# Comparing antibody variants against a DUF1641 protein

The target was a DUF1641 domain-containing protein from Enterobacterales.

Target sequence: MAAHDIEKMWENLLKEDIGSRVQIIQEIHELILAGEIEVAKGMLRTLIKVTCGYPAISDEVGRNSKSIMRMLSPDVDPGVKAFMAVVRAAERQSEKAAAQAKIH

Starting Fv, with heavy (HC) and light (LC) chains each numbered sequentially: VH: QVQLVQSGAEVKKPGSSVKVSCKASGYTFVLYFIEWVRQAPGQGLEWMGIINPKTGKTDYNQRFKGRVTITADESTSTAYMELSSLRSEDTAVYYCARYSPVDLAPGDLWGQGTLVTVSS VL: DIVMTQTPLSLSVTPGQPASISCRSSQSLVDSYGRTLLHWYLQKPGQSPQLLIYEASKRASGVPDRFSGSGSGTDFTLKISRVEAEDVGVYYCMQDFDSTHTFGQGTKLEIK

All structures and binding outcomes here were predicted, with no experimental measurements behind them.

## 1. HC L31W, K54H and P101Y

HC Leu31 in CDR-H1 lay against target Gln23, Ile24 and Glu27, while HC Lys54 in CDR-H2 grazed target Asp17 and Ser20. HC Pro101 in CDR-H3 contacted target Trp10 and Ile24, and its backbone hydrogen-bonded to Thr46.

The mutant was predicted to diminish binding sharply and yielded no reliable pose. The larger rings at HC 31 and 101 may have crowded the surface around target Ile24.

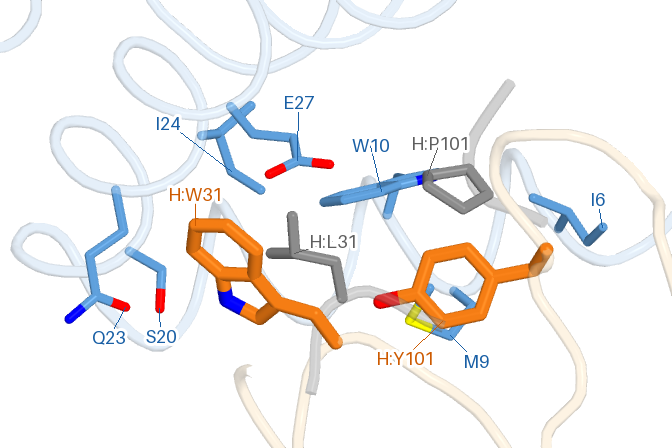
HC L31W and P101Y near target Trp10, Gln23, Ile24 and Glu27, with old side chains gray, new ones orange and target residues blue. These views use one predicted model apiece and draw its polar contacts as dashes; only those that persist from model to model count as bonds in the text.

## 2. HC F33L and P101E, LC S99M

HC Phe33 in CDR-H1 covered target Ile6, Met9, Trp10 and Leu13, sharing Trp10 with HC Pro101. LC Ser99 in CDR-L3 just reached target Ala2.

This combination was expected to be a much weaker binder. No dependable complex emerged, but putting glutamate on a nonpolar patch while removing a neighboring aromatic ring could have been costly.

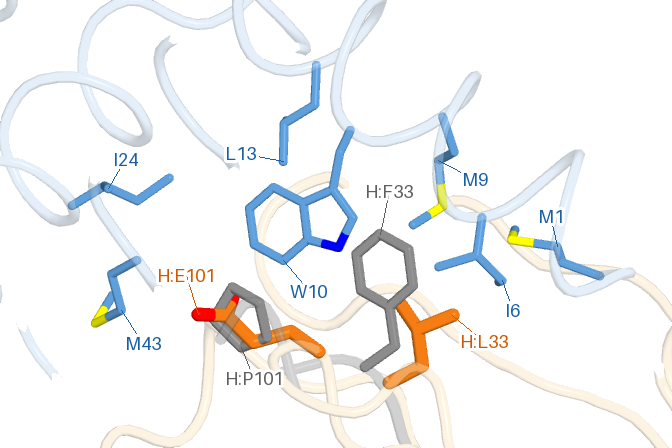
HC P101E and F33L with target Ile6, Met9, Trp10, Leu13 and Ile24.

## 3. HC S100W, LC D31R and S99W

HC Ser100 in CDR-H3 brushed target Trp10, as LC Ser99 did target Ala2. LC Asp31 in CDR-L1 sat near another negative charge, target Glu7.

By the score, the mutant was far inferior, so the start remained the baseline. Its placement was uncertain. Arginine might have relieved the repulsion, but any benefit was perhaps outweighed by fitting tryptophans into two serine sites.

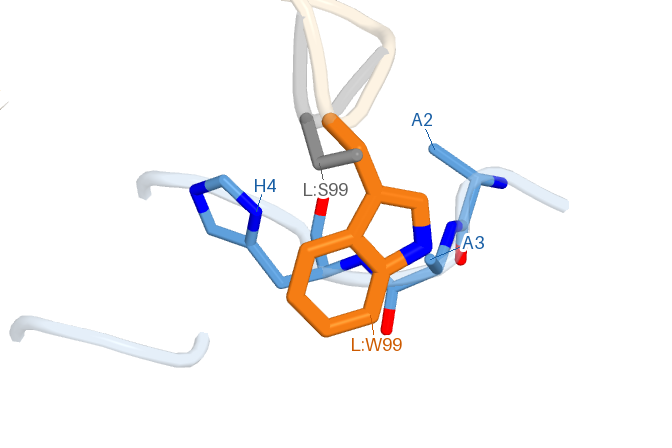
LC S99W overlaid on the baseline pose, beside target Ala2, Ala3 and His4.

## 4. HC F33W and Y99F, LC D98V

HC Phe33 occupied the target's Ile6, Met9, Trp10 and Leu13 patch, and HC Tyr99 in CDR-H3 also met target Ile6. LC Asp98 in CDR-L3 skimmed target Ala3.

Together, the mutations were predicted to boost binding, and all three entered the baseline. In a shifted pose, HC Trp33 contacted target Met1, Ile6 and Met9, HC Phe99 stayed on Ile6, and LC Val98 lightly touched target Met1 and Ala2. HC Thr28 and Tyr32 gained hydrogen bonds to target Glu27, while CDR-H3 lost polar links to target Gly42, Arg45 and Thr46. The gain may have reflected this overall reseating.

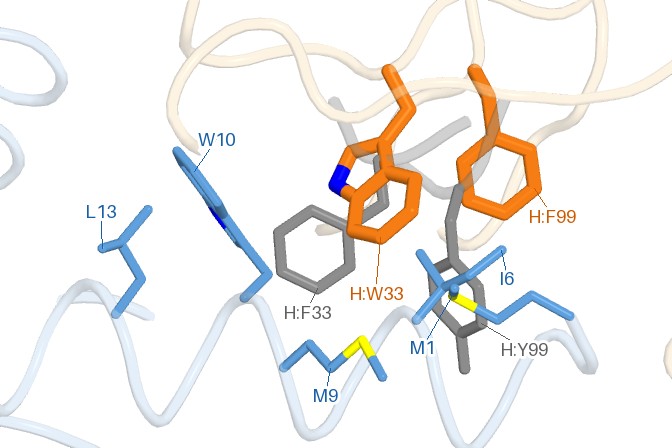
HC F33W and Y99F with target Met1, Ile6, Met9, Trp10 and Leu13.

## 5. HC L104S, LC D96N

HC Leu104 in CDR-H3 rested on target Glu7. LC Asp96 in CDR-L3 sat against target Ala3, their backbones hydrogen-bonded.

The pair was predicted to be damaging and was dropped. HC Ser104 hydrogen-bonded to target Glu7, and LC Asn96 kept the backbone bond but lost its packing. The new hydrogen bond, which had to compete with water, probably did not repay the lost contact surface.

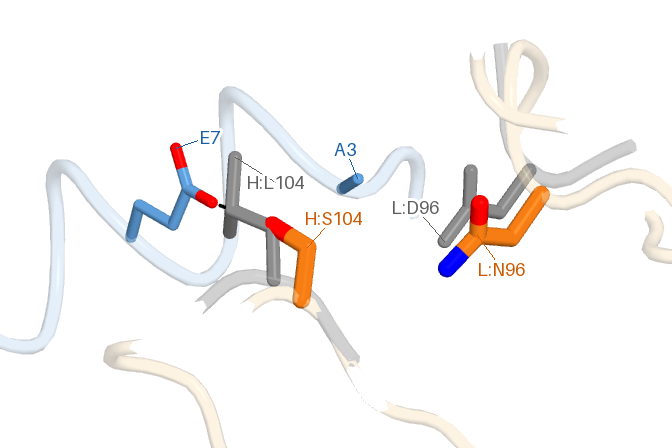
LC D96N and HC L104S beside target Ala3 and Glu7.

## 6. LC Y33S and S99W

LC Tyr33 in CDR-L1 leaned on target His4, and LC Ser99 paired backbone to backbone with target Met1.

A far weaker binder was expected, and the complex could not be modelled with confidence. Tryptophan may have obstructed the target's N-terminus, although losing the tyrosine ring could also have mattered.

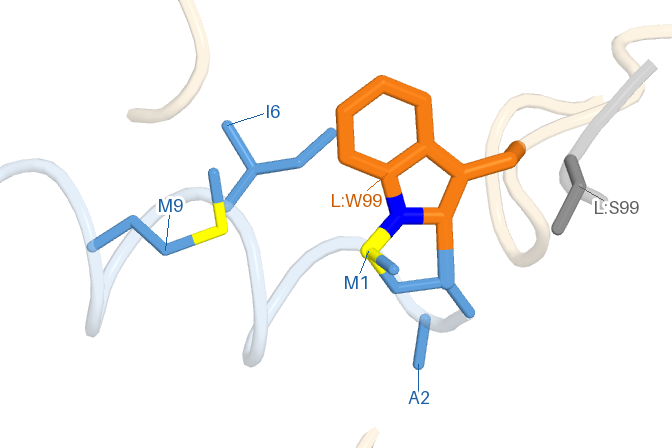
LC S99W with target Met1, Ala2, Ile6 and Met9.

## 7. HC W33F, LC Y33K and H101Y

HC Trp33 contacted target Met1, Ile6 and Met9, and LC Tyr33 met target His4. LC His101 in CDR-L3 hydrogen-bonded to the backbone of target Met1.

These mutations were predicted to be severely damaging. The pose moved, putting HC Phe33 on target Met9 and Trp10 and LC Tyr101 on target Ile6. LC Lys33 formed a salt bridge with target Glu7, as did HC Asp103 with target Arg45. Those gains apparently could not offset the lost hydrogen bonds to target Met1 and Glu27.

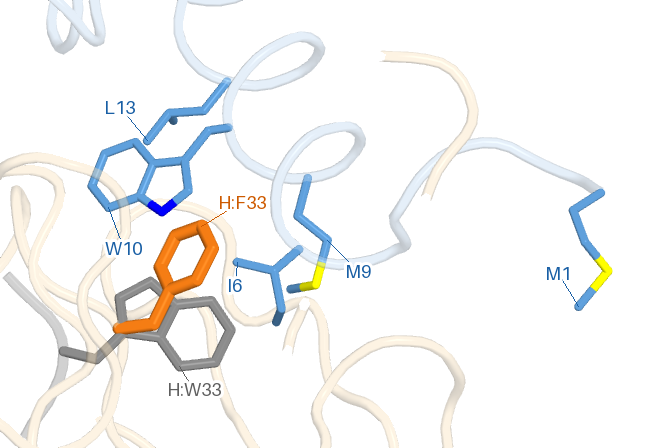
HC W33F among target Met1, Ile6, Met9, Trp10 and Leu13.

## 8. HC W33F and N52Q

HC Trp33 still lay on target Met1, Ile6 and Met9 in the baseline, whereas HC Asn52 in CDR-H2 had no consistent partner.

The mutant was superior by the score and became the baseline. HC Phe33 kept the same partners, and HC Gln52 reached target Met9. HC Ile50 picked up target Met1 and Ile6 as HC Lys57 let go of Met1. Glutamine's extra methylene and the smaller ring plausibly allowed a closer fit, though their contributions were not separated.

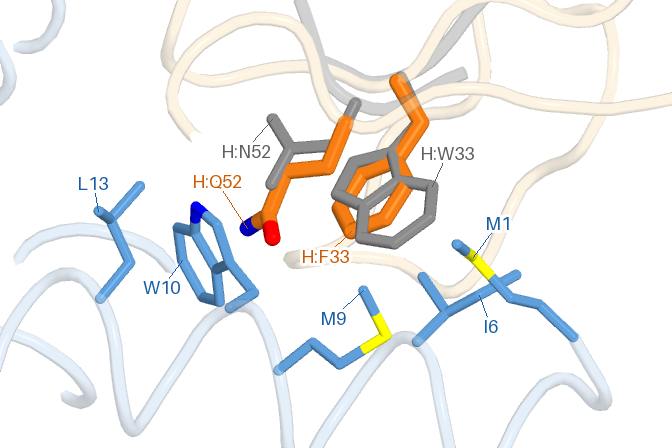
HC W33F and N52Q with target Met1, Ile6, Met9, Trp10 and Leu13.

## 9. HC Q52N and L104I

HC Gln52 pressed against target Met9, and HC Leu104 against target Glu7.

The two conservative swaps were predicted to diminish binding greatly. HC Asn52 hardly reached target Met9, HC Ile104 contacted target Ala3 instead of Glu7, and LC Ser99 lost its backbone bond to target Met1. This was consistent with HC 52 needing the longer amide, but isoleucine's branching near the backbone may also have disturbed CDR-H3.

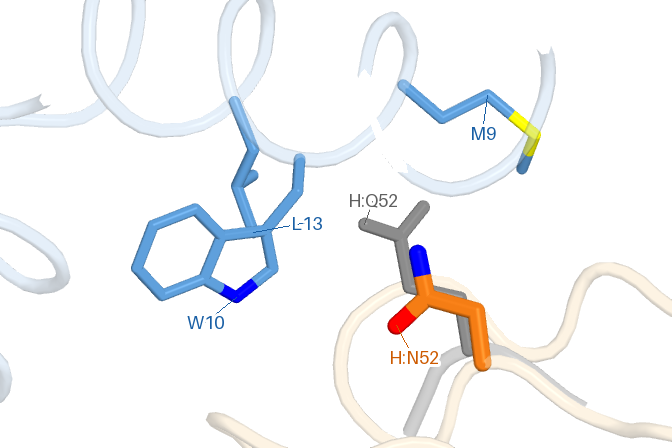
HC Q52N near target Met9, Trp10 and Leu13.

## 10. HC I50L, LC R35Y and S99R

HC Ile50 in CDR-H2 touched target Met1 and Ile6. LC Arg35 in CDR-L1 formed a salt bridge with target Glu7, and LC Ser99 held the backbone of target Met1.

The mutant was expected to be a weaker binder. In an altered pose, HC Leu50 met target Met9, LC Tyr35 met target Lys49, and LC Arg99 made a salt bridge with target Asp5. That new ion pair seemed a poor trade for the former links to target Glu7 and Met1.

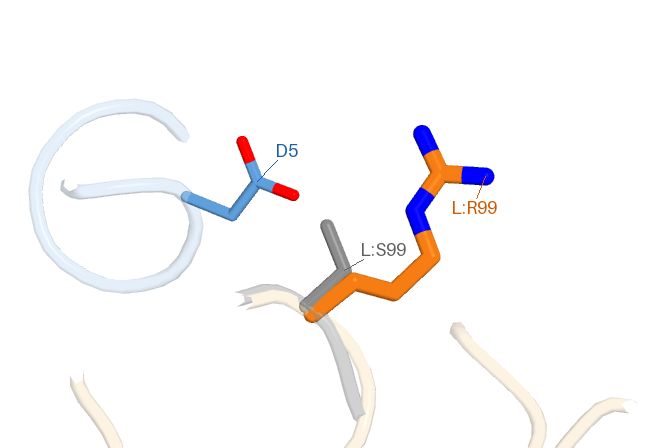
LC S99R beside target Asp5, with the baseline binder overlaid on the new pose.

## 11. HC F99Q and D103P

In CDR-H3, HC Phe99 lay on target Ile6, while HC Asp103 made only glancing contact with target Val39.

The pair was predicted to be tolerated, with essentially no change, and the baseline was kept. HC Gln99 still contacted target Ile6, and HC Pro103 settled against target Val39. An aromatic ring at HC 99 therefore looked dispensable, unless added packing elsewhere masked its loss.

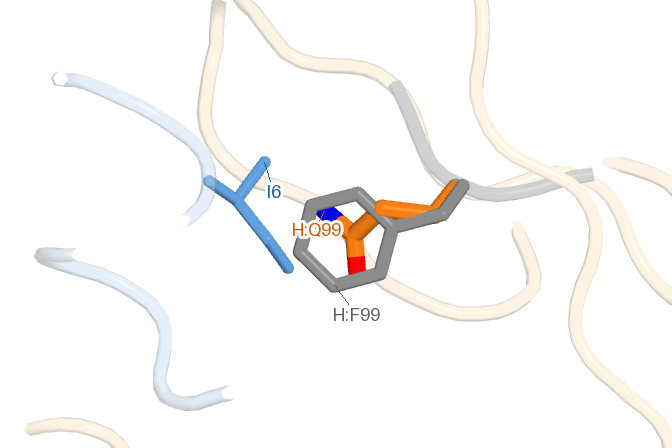
HC F99Q next to target Ile6.

## 12. HC V30W, LC S99M and H101W

HC Val30 in CDR-H1 grazed target Leu13 and Gln23. LC Ser99 and His101 both hydrogen-bonded to the backbone of target Met1.

By the score, this mutant was inferior. HC Trp30 spread across target Trp10, Leu13, Ser20, Gln23 and Ile24, and LC Trp101 preserved its hydrogen bond. However, LC Met99 traded its backbone bond for packing, and CDR-H1 lost backbone bonds to target Trp10 and Glu27. The added bulk probably displaced interactions worth more than those it made.

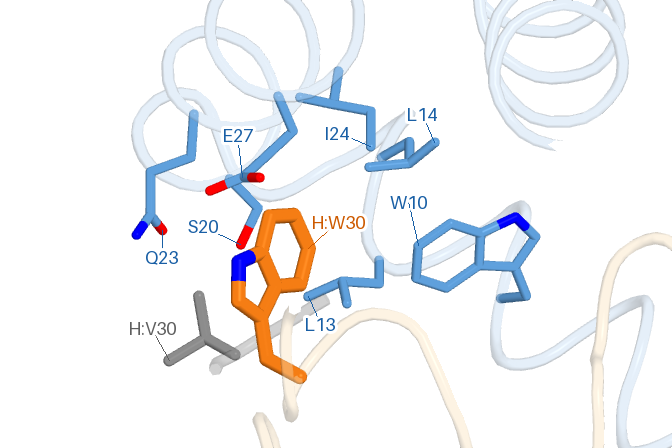
HC V30W with target Trp10, Leu13, Ser20, Gln23 and Ile24.

## 13. HC G26Y, L31D and K54Y

HC Gly26 in CDR-H1 just reached target Glu30, and HC Lys54 lay along target Leu13. HC Leu31 contacted target Gln23, Ile24 and Glu27, with a backbone hydrogen bond to Trp10.

The set was predicted to be highly damaging, and no trustworthy pose was obtained. Aspartate at HC 31 was a plausible culprit, since it would remove nonpolar packing and face the like charge of target Glu27, but either tyrosine could have contributed.

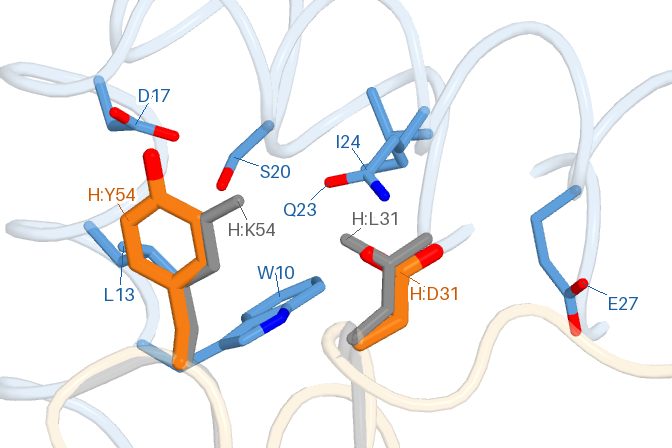
HC L31D and K54Y overlaid on the baseline pose, near target Trp10, Leu13, Ile24 and Glu27.

## 14. HC L31Q and Y32Q, LC S61Y

HC Leu31 covered target Gln23, Ile24 and Glu27. Its neighbor HC Tyr32 hydrogen-bonded to target Glu27 and touched Met43, while LC Ser61 in CDR-L2 hydrogen-bonded to target Glu36.

This mutant was expected to bind much more weakly. HC Gln31 found hydrogen bonds to target Trp10 and Ser20, but neither HC Gln32 nor LC Tyr61 held a steady contact. Losing both attachment points likely outweighed the new bonds.

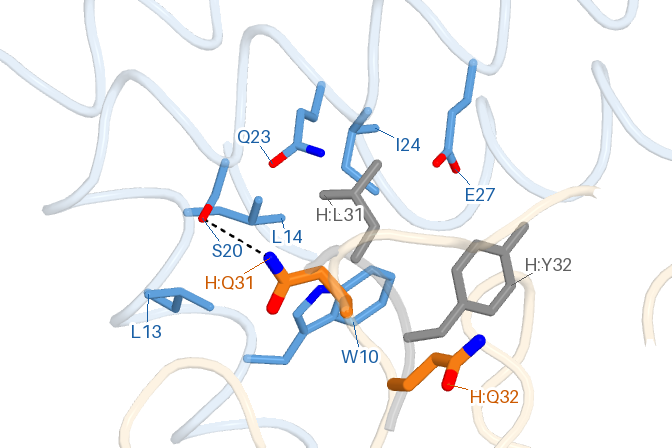
HC L31Q and Y32Q with target Trp10, Ser20, Gln23, Ile24 and Glu27.

## 15. HC F99Y and D103L, LC Y33K

HC Phe99 contacted target Ile6. HC Asp103 only brushed target Val39, and LC Tyr33 now scarcely reached target His4 and Lys8.

The combination was predicted to be advantageous and became the baseline. HC Tyr99 stayed on target Ile6, HC Leu103 nestled against target Val39, and HC Leu104 added target Ala3. LC Lys33 formed a salt bridge with target Glu7. Turning marginal contacts into chemically matched ones probably helped, though no mutation was isolated, and the same salt bridge had not rescued mutant 7.

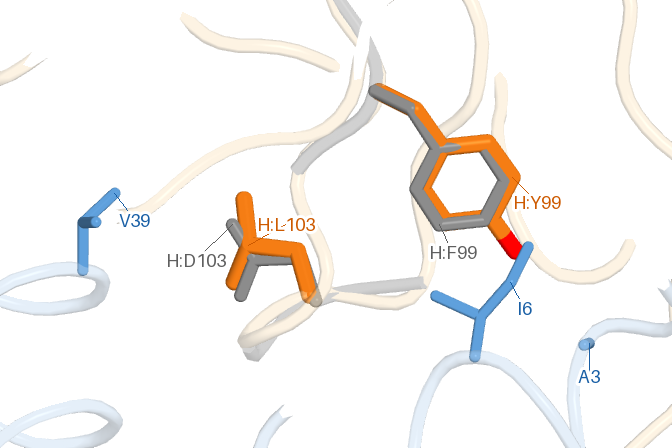
HC F99Y and D103L with target Ala3, Ile6 and Val39.

## The best design

Mutant 15 was the best overall and was predicted to bind far better than the start. It carried HC N52Q and D103L plus LC Y33K and D98V, while HC Phe33 and Tyr99 had returned to their starting identities.

Final sequence: VH: QVQLVQSGAEVKKPGSSVKVSCKASGYTFVLYFIEWVRQAPGQGLEWMGIIQPKTGKTDYNQRFKGRVTITADESTSTAYMELSSLRSEDTAVYYCARYSPVLLAPGDLWGQGTLVTVSS VL: DIVMTQTPLSLSVTPGQPASISCRSSQSLVDSKGRTLLHWYLQKPGQSPQLLIYEASKRASGVPDRFSGSGSGTDFTLKISRVEAEDVGVYYCMQDFVSTHTFGQGTKLEIK

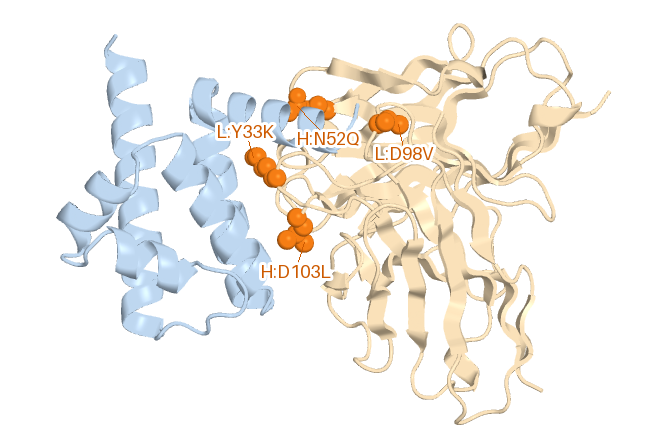
The final complex, with the target pale blue, the binder pale orange and side chains that differ from the start as orange spheres.

## What this target wants from a binder

The predictions favored moderately sized nonpolar groups on the target's helices: HC Phe33 and Ile50 around target Ile6, HC Pro101 and Val102 on target Trp10, HC Leu31 on target Ile24, HC Leu103 on target Val39, and HC Leu104 by target Ala3 and Glu7. Glutamine appeared to give HC 52 the reach for target Met9, while HC 99 accepted several side chains.

Around that core, the favored design hydrogen-bonded to target Glu27 through HC Thr28 and Tyr32, and to target Glu36 through LC Ser61. LC Lys33 and Arg35 offered positive charge to target Glu7, and LC Asp96, Ser99 and His101 held the target's N-terminal backbone.

The predictions disfavored every mutant that enlarged LC Ser99 or replaced HC Leu31, Pro101 or Leu104, although each carried other mutations too. Extra bulk or a new salt bridge generally did not pay when hydrogen bonds to target Met1 or Glu27 were lost in exchange.